Designing a minibinder for a bacterial capsular biosynthesis protein

A phenylalanine sits among leucines and lysines on a helix near the end of our target, a bacterial capsular biosynthesis protein.

The target sequence: MPQDKELYLPIHVGCEGKKDLGFQGDNTGDNISVLNPYYCELTGLYWAWKNLECDYLGLVHYRRYFTKKAGSYNDSINIDAVILDKDDIEKMLEVSNVIVPKKRKYYIETLYSHYAHTLDGSHLDLARKMIEEKNPEYLASFDKVMKQRSGYMFNMFIMKKELADDYFTWLFPILGSMYECMDLSDSTPFEARLFGRVSELLFNVWLVKNNLTPTEAHFMYMEKVNLLKKGLSFLQAKFLGKKYGKSF

The starting binder, 71 residues long: MKEPIDPGGGKFEDDDGNELKTLEELQNYFKDKRDLDLSEEEAKLFVNYAKEAADDYYSNDDFKYLLLIKQ

Backbone model:
């Protein structure tokens, strides 16, 4: 865990009704903490939007951080030496409005087709419908992003607070309208998390529509991640009737 | 030319500790160790889903926290 708690504030997301971890919860003030099974990390962002005063806002996972340089995890890493500090972030935000992770490439898949192979493409068709009803000026950008073969994922970013507030003001009503229209009573936990997954793509739509050119930053897991094992486990779950492991 | 894999912060490592850095090395792994002849397209799809699986694992933790970066 980072030592600078003023810069890196731990937040317990989906904390309503859960064991106290001793961190700031997303269940105070104006909040949607109970929606965490659907919204994932977005319940923490919603809390920050409504309750937090700051000059800039970002989100990272406790095991995945923006770093000063490219690298791989090893047990000798001092996390506070490798992650972005205040001066790094301020300097980067002087050059660009938004800091994002390096673009994820999907090779032969479009962002739409990758989503549809993992979940249900009708979720994106519904998102398009909600955009058409609320913000039709975003449709061209939505359709462009759906045909891309790369994008900025993880719901990870750092941007000035007023820009983040603008994004949330657009994002959350769209997700809310989707939520109101959907019957989720038969969803698995994995399927229920669709709103967190749709928001990854909608972030790219928002960047395109607003002509934002983000700065890509390096990122690193603060643990060893063996992608071969993860991919093999996924194939077993998909093709042999086995689930993903508990962390899917 | 051998197309490099973008590991996205992790790595593809076999049971012997060898890092697989290209799509060809990944195809060779599947042929040699799994008796599977993957096309280049299938190897690319495997990379996509391996990264997807890695990203999703912590979304299911009961004691999940995140870090808000603020000033």
């Amino acid at each position: 865990m980072p030592q600078d708690k003023e810069l890196y504030l731990p937040i317990h997301v989906g904390c309503e009704g859960k064991k106290d971890l001793g961190f700031q919860g997303d269940n105070t003030g104006d909040n949607i903490s109970v929606l965490n099974p659907y919204y994932c990390e977005l319940t923490g962002l919603y809390w920050a939007w409504k309750n937090l005063e700051c000059d800039y806002l970002g989100l990272v996972h406790y095991r995945r951080y923006f770093t000063k340089k490219a690298g791989s995890y090893n047990d000798s890493i001092n996390i506070d030496a490798v992650i972005l500090d205040k001066d790094d972030i301020e300097k980067m935000l002087e050059v660009s409005n938004v800091i994002v992770p390096k673009k994820r490439k999907y090779y032969i898949e479009t962002l739409y087709s990758h989503y549809a192979h993992t979940l249900d493409g009708s979720h994106l068709d519904l998102a398009r419908k909600m955009i058409e009803e609320k913000n039709p000026e975003y449709l061209a950008s939505f359709d462009k992003v759906m045909k891309q073969r790369s994008g900025y994922m993880f719901n990870m970013f750092i941007m000035k607070k007023e820009l983040a507030d603008d994004y949330f003001t657009w994002l959350f009503p769209i997700l809310g309208s989707m939520y109101e229209c959907m019957d989720l009573s038969d969803s698995t936990p994995f399927e229920a998390r669709l709103f967190g997954r749709v928001s990854e793509l909608l972030f790219n739509v928002w960047l395109v529509k607003n002509n934002l050119t983000p700065t890509e930053a390096h990122f690193m897991y603060m643990e060893k991640v063996n992608l071969l094992k993860k991919g093999l486990s996924f194939l077993q779950a998909k093709f042999l009737g086995k689930k993903y492991g508990k962390s899917f | 030319m051998k197309e490099p894999i973008d590991p996205g912060g992790g790595k593809f490592e076999d049971d012997d500790g060898n890092e697989l850095k290209t799509l060809e090395e990944l195809q060779n792994y599947f042929k040699d160790k799994r008796d599977l002849d993957l096309s280049e397209e299938e190897a690319k799809l495997f990379v996509n889903y391996a990264k997807e699986a890695a990203d999703d694992y912590y979304s299911n933790d009961d004691f999940k926290y995140l870090l808000l970066i603020k000033q």

That phenylalanine is target F234. The binder lays its second helix against it and runs its terminal strand between target strands. All structures and effects on binding here are computational predictions, not measurements. Mutations always refer to the binder, and each trial is made from, and compared with, the best design so far.

What does F46I do in the second helix? Result: a predicted loss, so F46 stays. The ring touches target L228, G231, L232 and L235, whereas isoleucine reaches only L235, probably leaving this hydrophobic patch poorly covered.

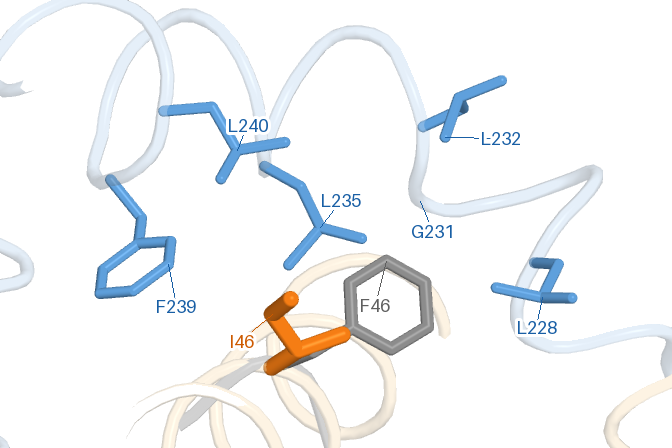
F46I near target L228, L232 and L235, with the old side chain gray, the new orange and target residues blue. These views use one predicted model apiece and draw its polar contacts as dashes; the text counts only contacts that most of the models share.

How about D15A in a loop, with F46D and N48D in the second helix? Result: computed to be unfavorable, and discarded. D46 gives up most of the ring's packing, D48 replaces a hydrogen bond to target E109 with like-charge proximity, and the binder shifts. Either new aspartate could be responsible, while D15 only grazes target K229.

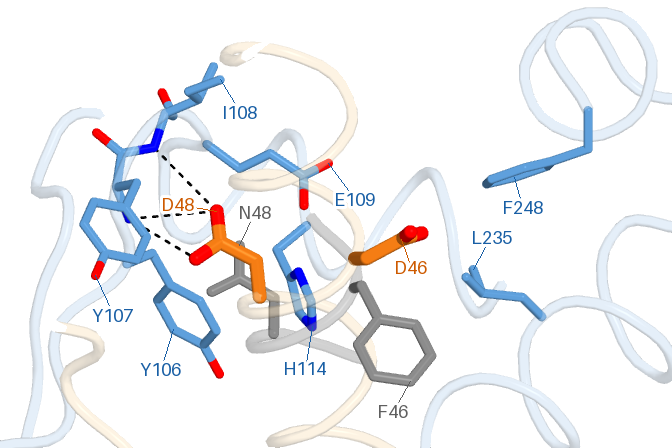
N48D and F46D with target Y106, E109 and L235.

What if the second helix takes E41W and N60Y? Result: predicted to be harmless, but not adopted. Tryptophan lies against target I108 as glutamate does, and tyrosine trades a hydrogen bond to target R193 for packing there and on P189.

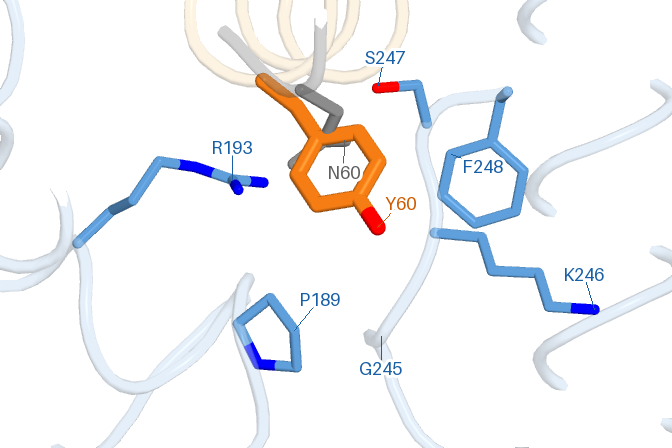
N60Y beside target P189, R193 and S247.

What follows from I69L in the strand and F63S just before it? Result: a predicted gain, and both are kept. S63 gives up the ring's contact with target L21 and makes a backbone bond to target V13. L69 switches backbone partners from target G58 to L7. The strand has slid by one residue, possibly into a better fit, though neither mutation can be credited alone.

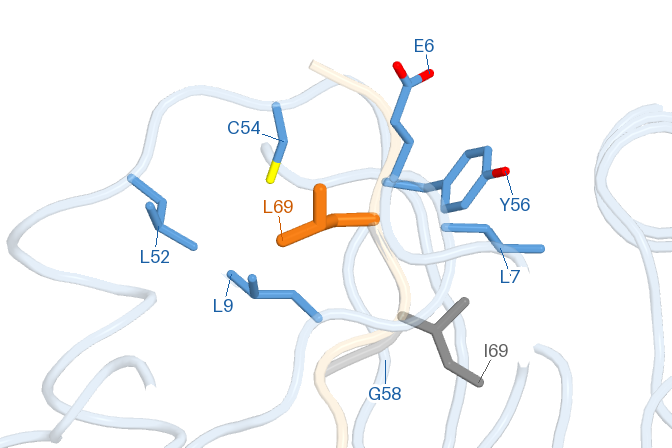
I69L among target L7, L9, C54 and G58.

How does Y58I fare, late in the second helix? Result: no predicted change, so Y58 remains. Isoleucine loses the hydrogen bond to target E223 but retains most of the packing and adds a backbone bond to target R63, which may compensate.

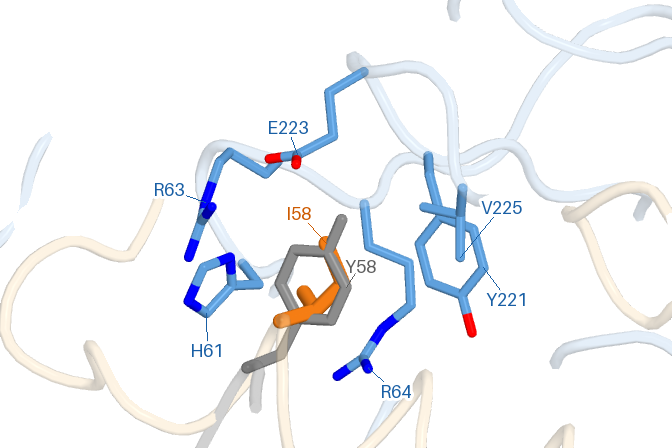
Y58I with target H61, R63, Y221 and E223.

What about E13M in a loop, A53I in the second helix and L67K in the strand? Result: predicted to be harmful, and dropped. K67 loses leucine's contacts with target L9, W47 and A48, and the binder moves. A charge in that nonpolar pocket is a plausible cause, although M13 and I53 also alter the packing.

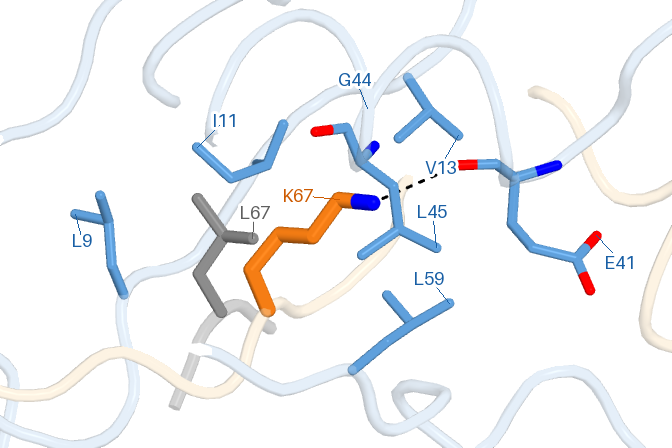
L67K near target L9, I11 and L59.

What happens when Y58I joins N60S and the strand mutation L66I? Result: computed to be neutral, and not retained. S60 lets go of target R193, while both isoleucines preserve most of the earlier contacts. The hydrogen bond from binder N60 appears dispensable.

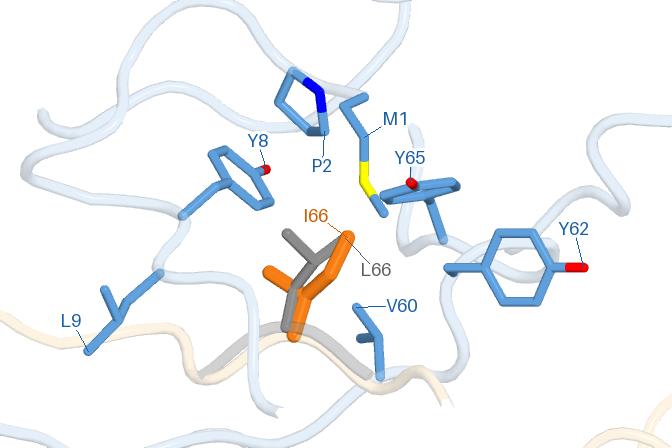
L66I among target Y8, V60, Y62 and Y65.

What do A50Y and N60D do in the second helix? Result: a large predicted loss, and both are discarded. The binder can no longer be placed reliably, so there are no new contacts to read. A50 sits against target L227, where a tyrosine may not fit, but N60D, which changes a hydrogen-bonding partner of target R193, could contribute.

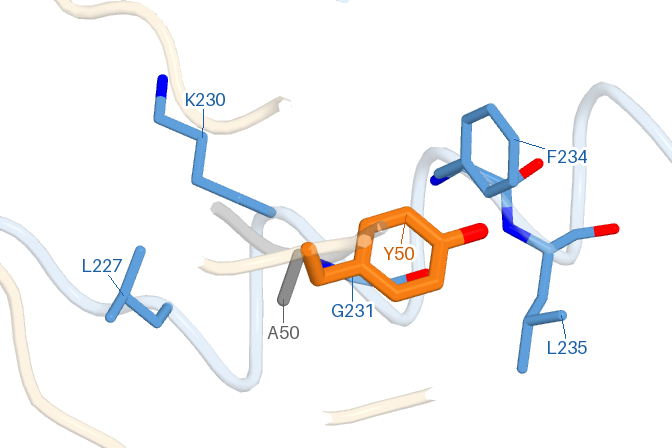
A50Y laid onto the earlier design's pose, near target L227, K230, G231 and F234.

Where do D56H, S63T and Y65N, spanning helix, loop and strand, take us? Result: neither a predicted gain nor a loss, so none is kept. H56 lacks the salt bridge to target R193, and T63 the backbone bond to target V13. N65 pairs with target V60 instead of I11, suggesting that the strand can slide again at little cost.

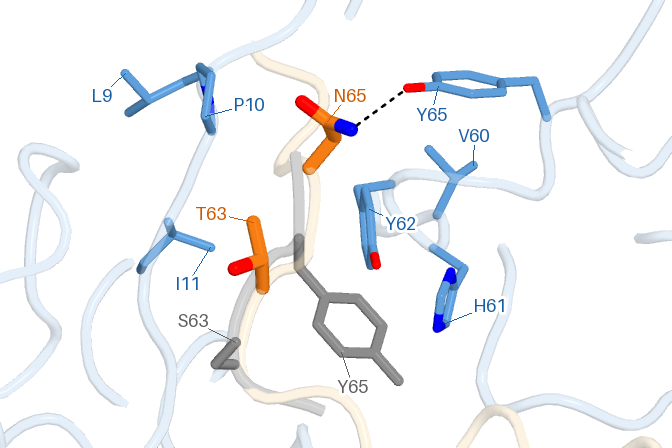
Y65N and S63T with target I11, V60, Y62 and Y65.

What does K11V bring to the early loop? Result: computed to be favorable, and carried forward. Valine keeps the backbone bonds to target V225 and L227 and adds packing against target K224, which now forms a salt bridge with binder E13. Removing a positive charge beside that lysine probably helps.

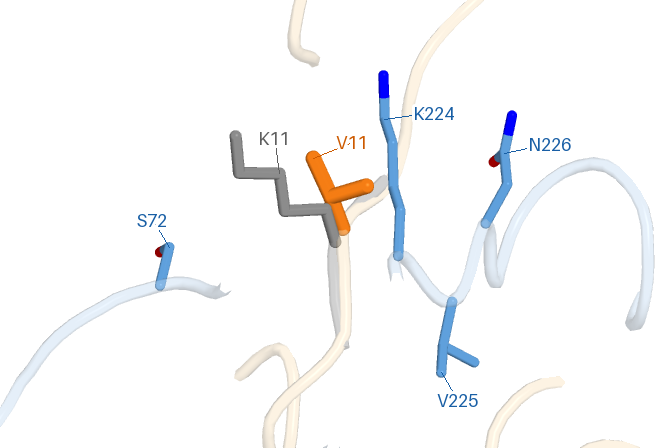
K11V beside target K224, V225 and N226.

And L66I on its own? Result: predicted to be harmless, with L66 staying. Isoleucine loses touch with target P10 but keeps the backbone bond to V60 and the rest of the packing, so either nonpolar shape seems to serve.

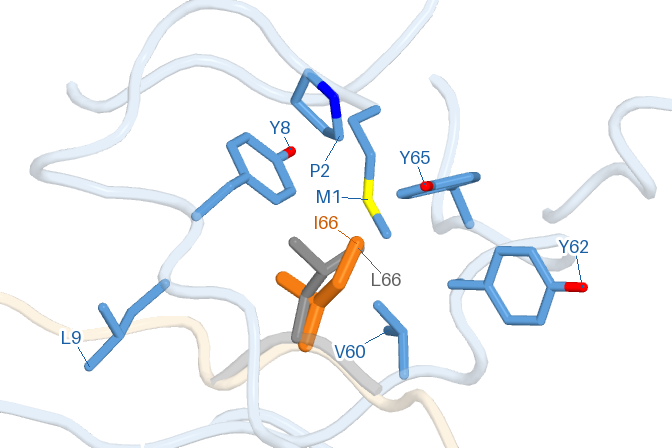
L66I with target M1, P2, Y8 and V60.

Suppose we put in lysines with V11K, S63K and L66K? Result: a predicted loss, and none is kept. K11 undoes the packing against target K224, and K63 finds no lasting partner. K66 leaves the nonpolar cluster around target Y8 and V60 to pair with I11, returning the strand to its starting register. Reversing these earlier gains likely explains the outcome.

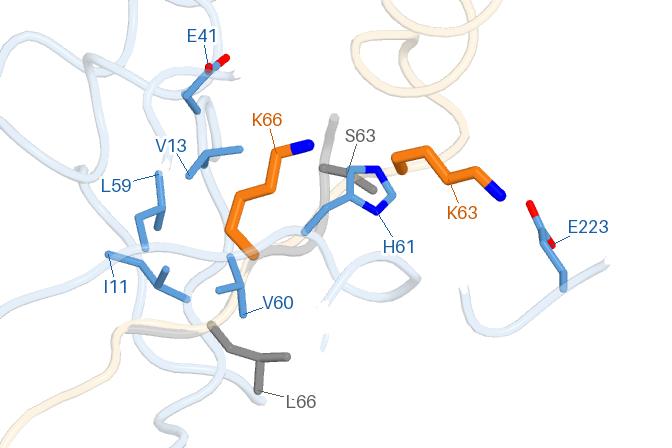
L66K and S63K near target I11, V13, E41 and H61.

What comes of P4M in the early loop, with Y49I and D56L in the second helix? Result: predicted to be helpful, and all three are kept. Position 49 leaves target H114, H117 and T118 for L235 and F248, still touching F234. L56 trades the salt bridge to target R193 for packing against R197 and F234, while binder D62 takes over that bridge. M4 makes no stable contact. Better nonpolar cover around target F234 may be the reason, but no mutation is isolated.

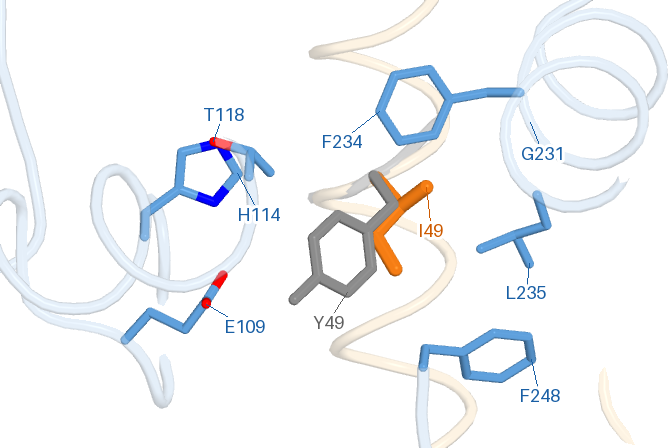
Y49I among target H114, F234, L235 and F248.

How does the loop respond to E13Y? Result: computed to be unfavorable, so E13 stays. Tyrosine rests on target N226 but loses the backbone bond to it and the salt bridge to K224, and binder V11 also parts from that lysine. The acid appears to help hold this loop in place.

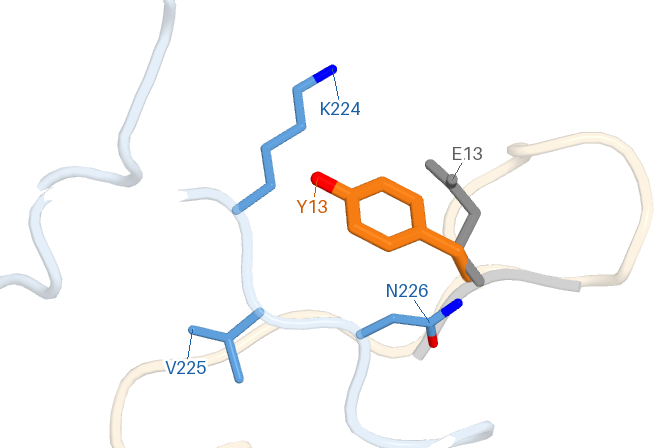
E13Y next to target K224, V225 and N226.

What if I49Y restores the tyrosine, alongside K64V in the strand? Result: no predicted change, and neither is adopted. Y49 returns to target H114, H117 and T118 and hydrogen-bonds to E109. V64 swaps target L21 for F23 and loses its backbone bond to Y62. Position 49 seems to have two comparable ways of fitting.

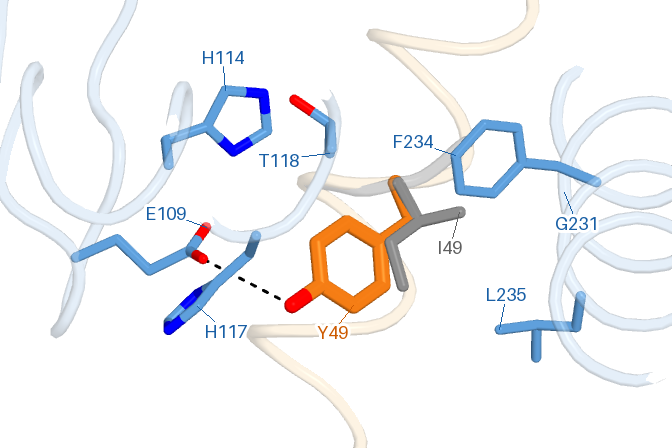
I49Y with target E109, H114, H117 and F234.

What about I49L and A50L in the second helix, with K70F in the strand? Result: predicted to be very harmful, and dropped. L49 retains only target L235, L50 moves from target L227 to G231 and L232, and binder F46 loses target L228 and G231. F70 gains packing but forfeits a salt bridge to target E90. Crowding at position 50 would fit the A50Y trial too, though neither trial tests it alone.

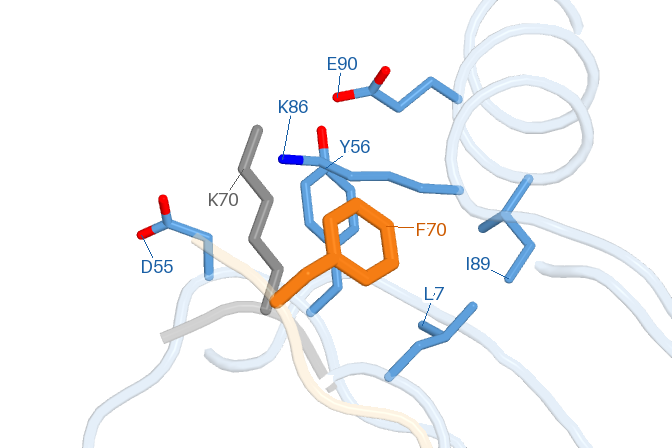
K70F near target Y56, K86, I89 and E90.

How do E42L, L45H and Y58I fare along the second helix? Result: computed to be neutral, leaving the best design so far unchanged. L42 loses target F248, H45 meets target I108 and E109 as leucine does, and I58 again preserves the packing without the hydrogen bond to target E223. These positions look tolerant.

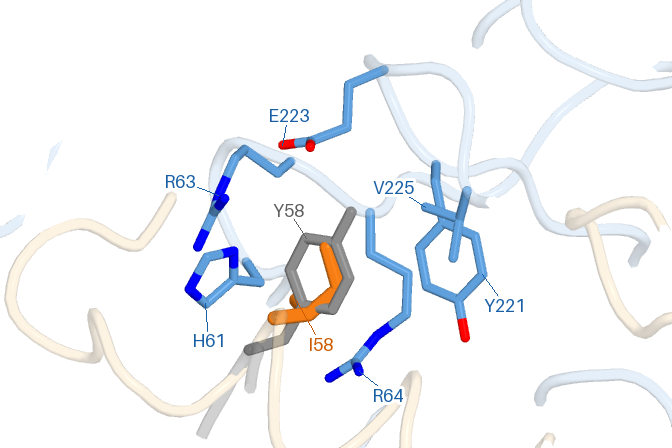
Y58I beside target H61, R63, E223 and V225.

What happens when L68I in the strand joins I49Y and K64V? Result: predicted to be harmless, but not kept. Y49 and V64 behave much as before. I68 exchanges target L59 for L7 while holding the backbone bond to G58, which suggests that this pocket accepts either isomer.

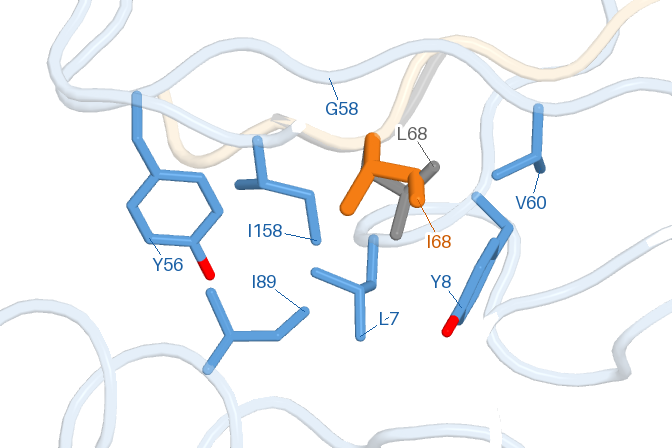
L68I among target L7, Y8, G58, V60 and I158.

The best design overall carries P4M, K11V, Y49I, D56L, F63S and I69L, a large predicted gain over the start.

Its sequence: MKEMIDPGGGVFEDDDGNELKTLEELQNYFKDKRDLDLSEEEAKLFVNIAKEAADLYYSNDDSKYLLLLKQ

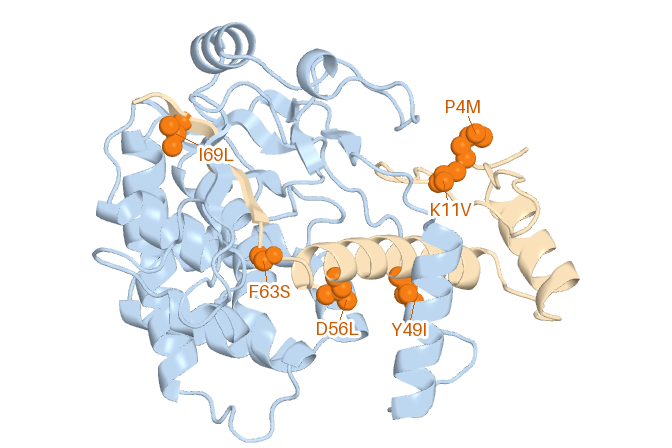
The whole final complex, with the target pale blue, the binder pale orange and side chains that differ from the start as orange spheres.

So what does this target want? On the binder's second helix, the predictions favor F46 covering the target's leucine patch, isoleucine or tyrosine at 49, and probably leucine at 56 beside target F234. Bulk at 50 and acids at 46 and 48 look best avoided, though that evidence comes from combined mutations. Binder positions 41, 42, 45 and 58 appear more forgiving.

In the binder's early loop, the predictions favor V11 and an acidic E13 around target K224. In its terminal strand, they favor the backbone pairing seen with S63 and L69, and nonpolar side chains from 66 through 69, with lysine kept away from 66 and 67.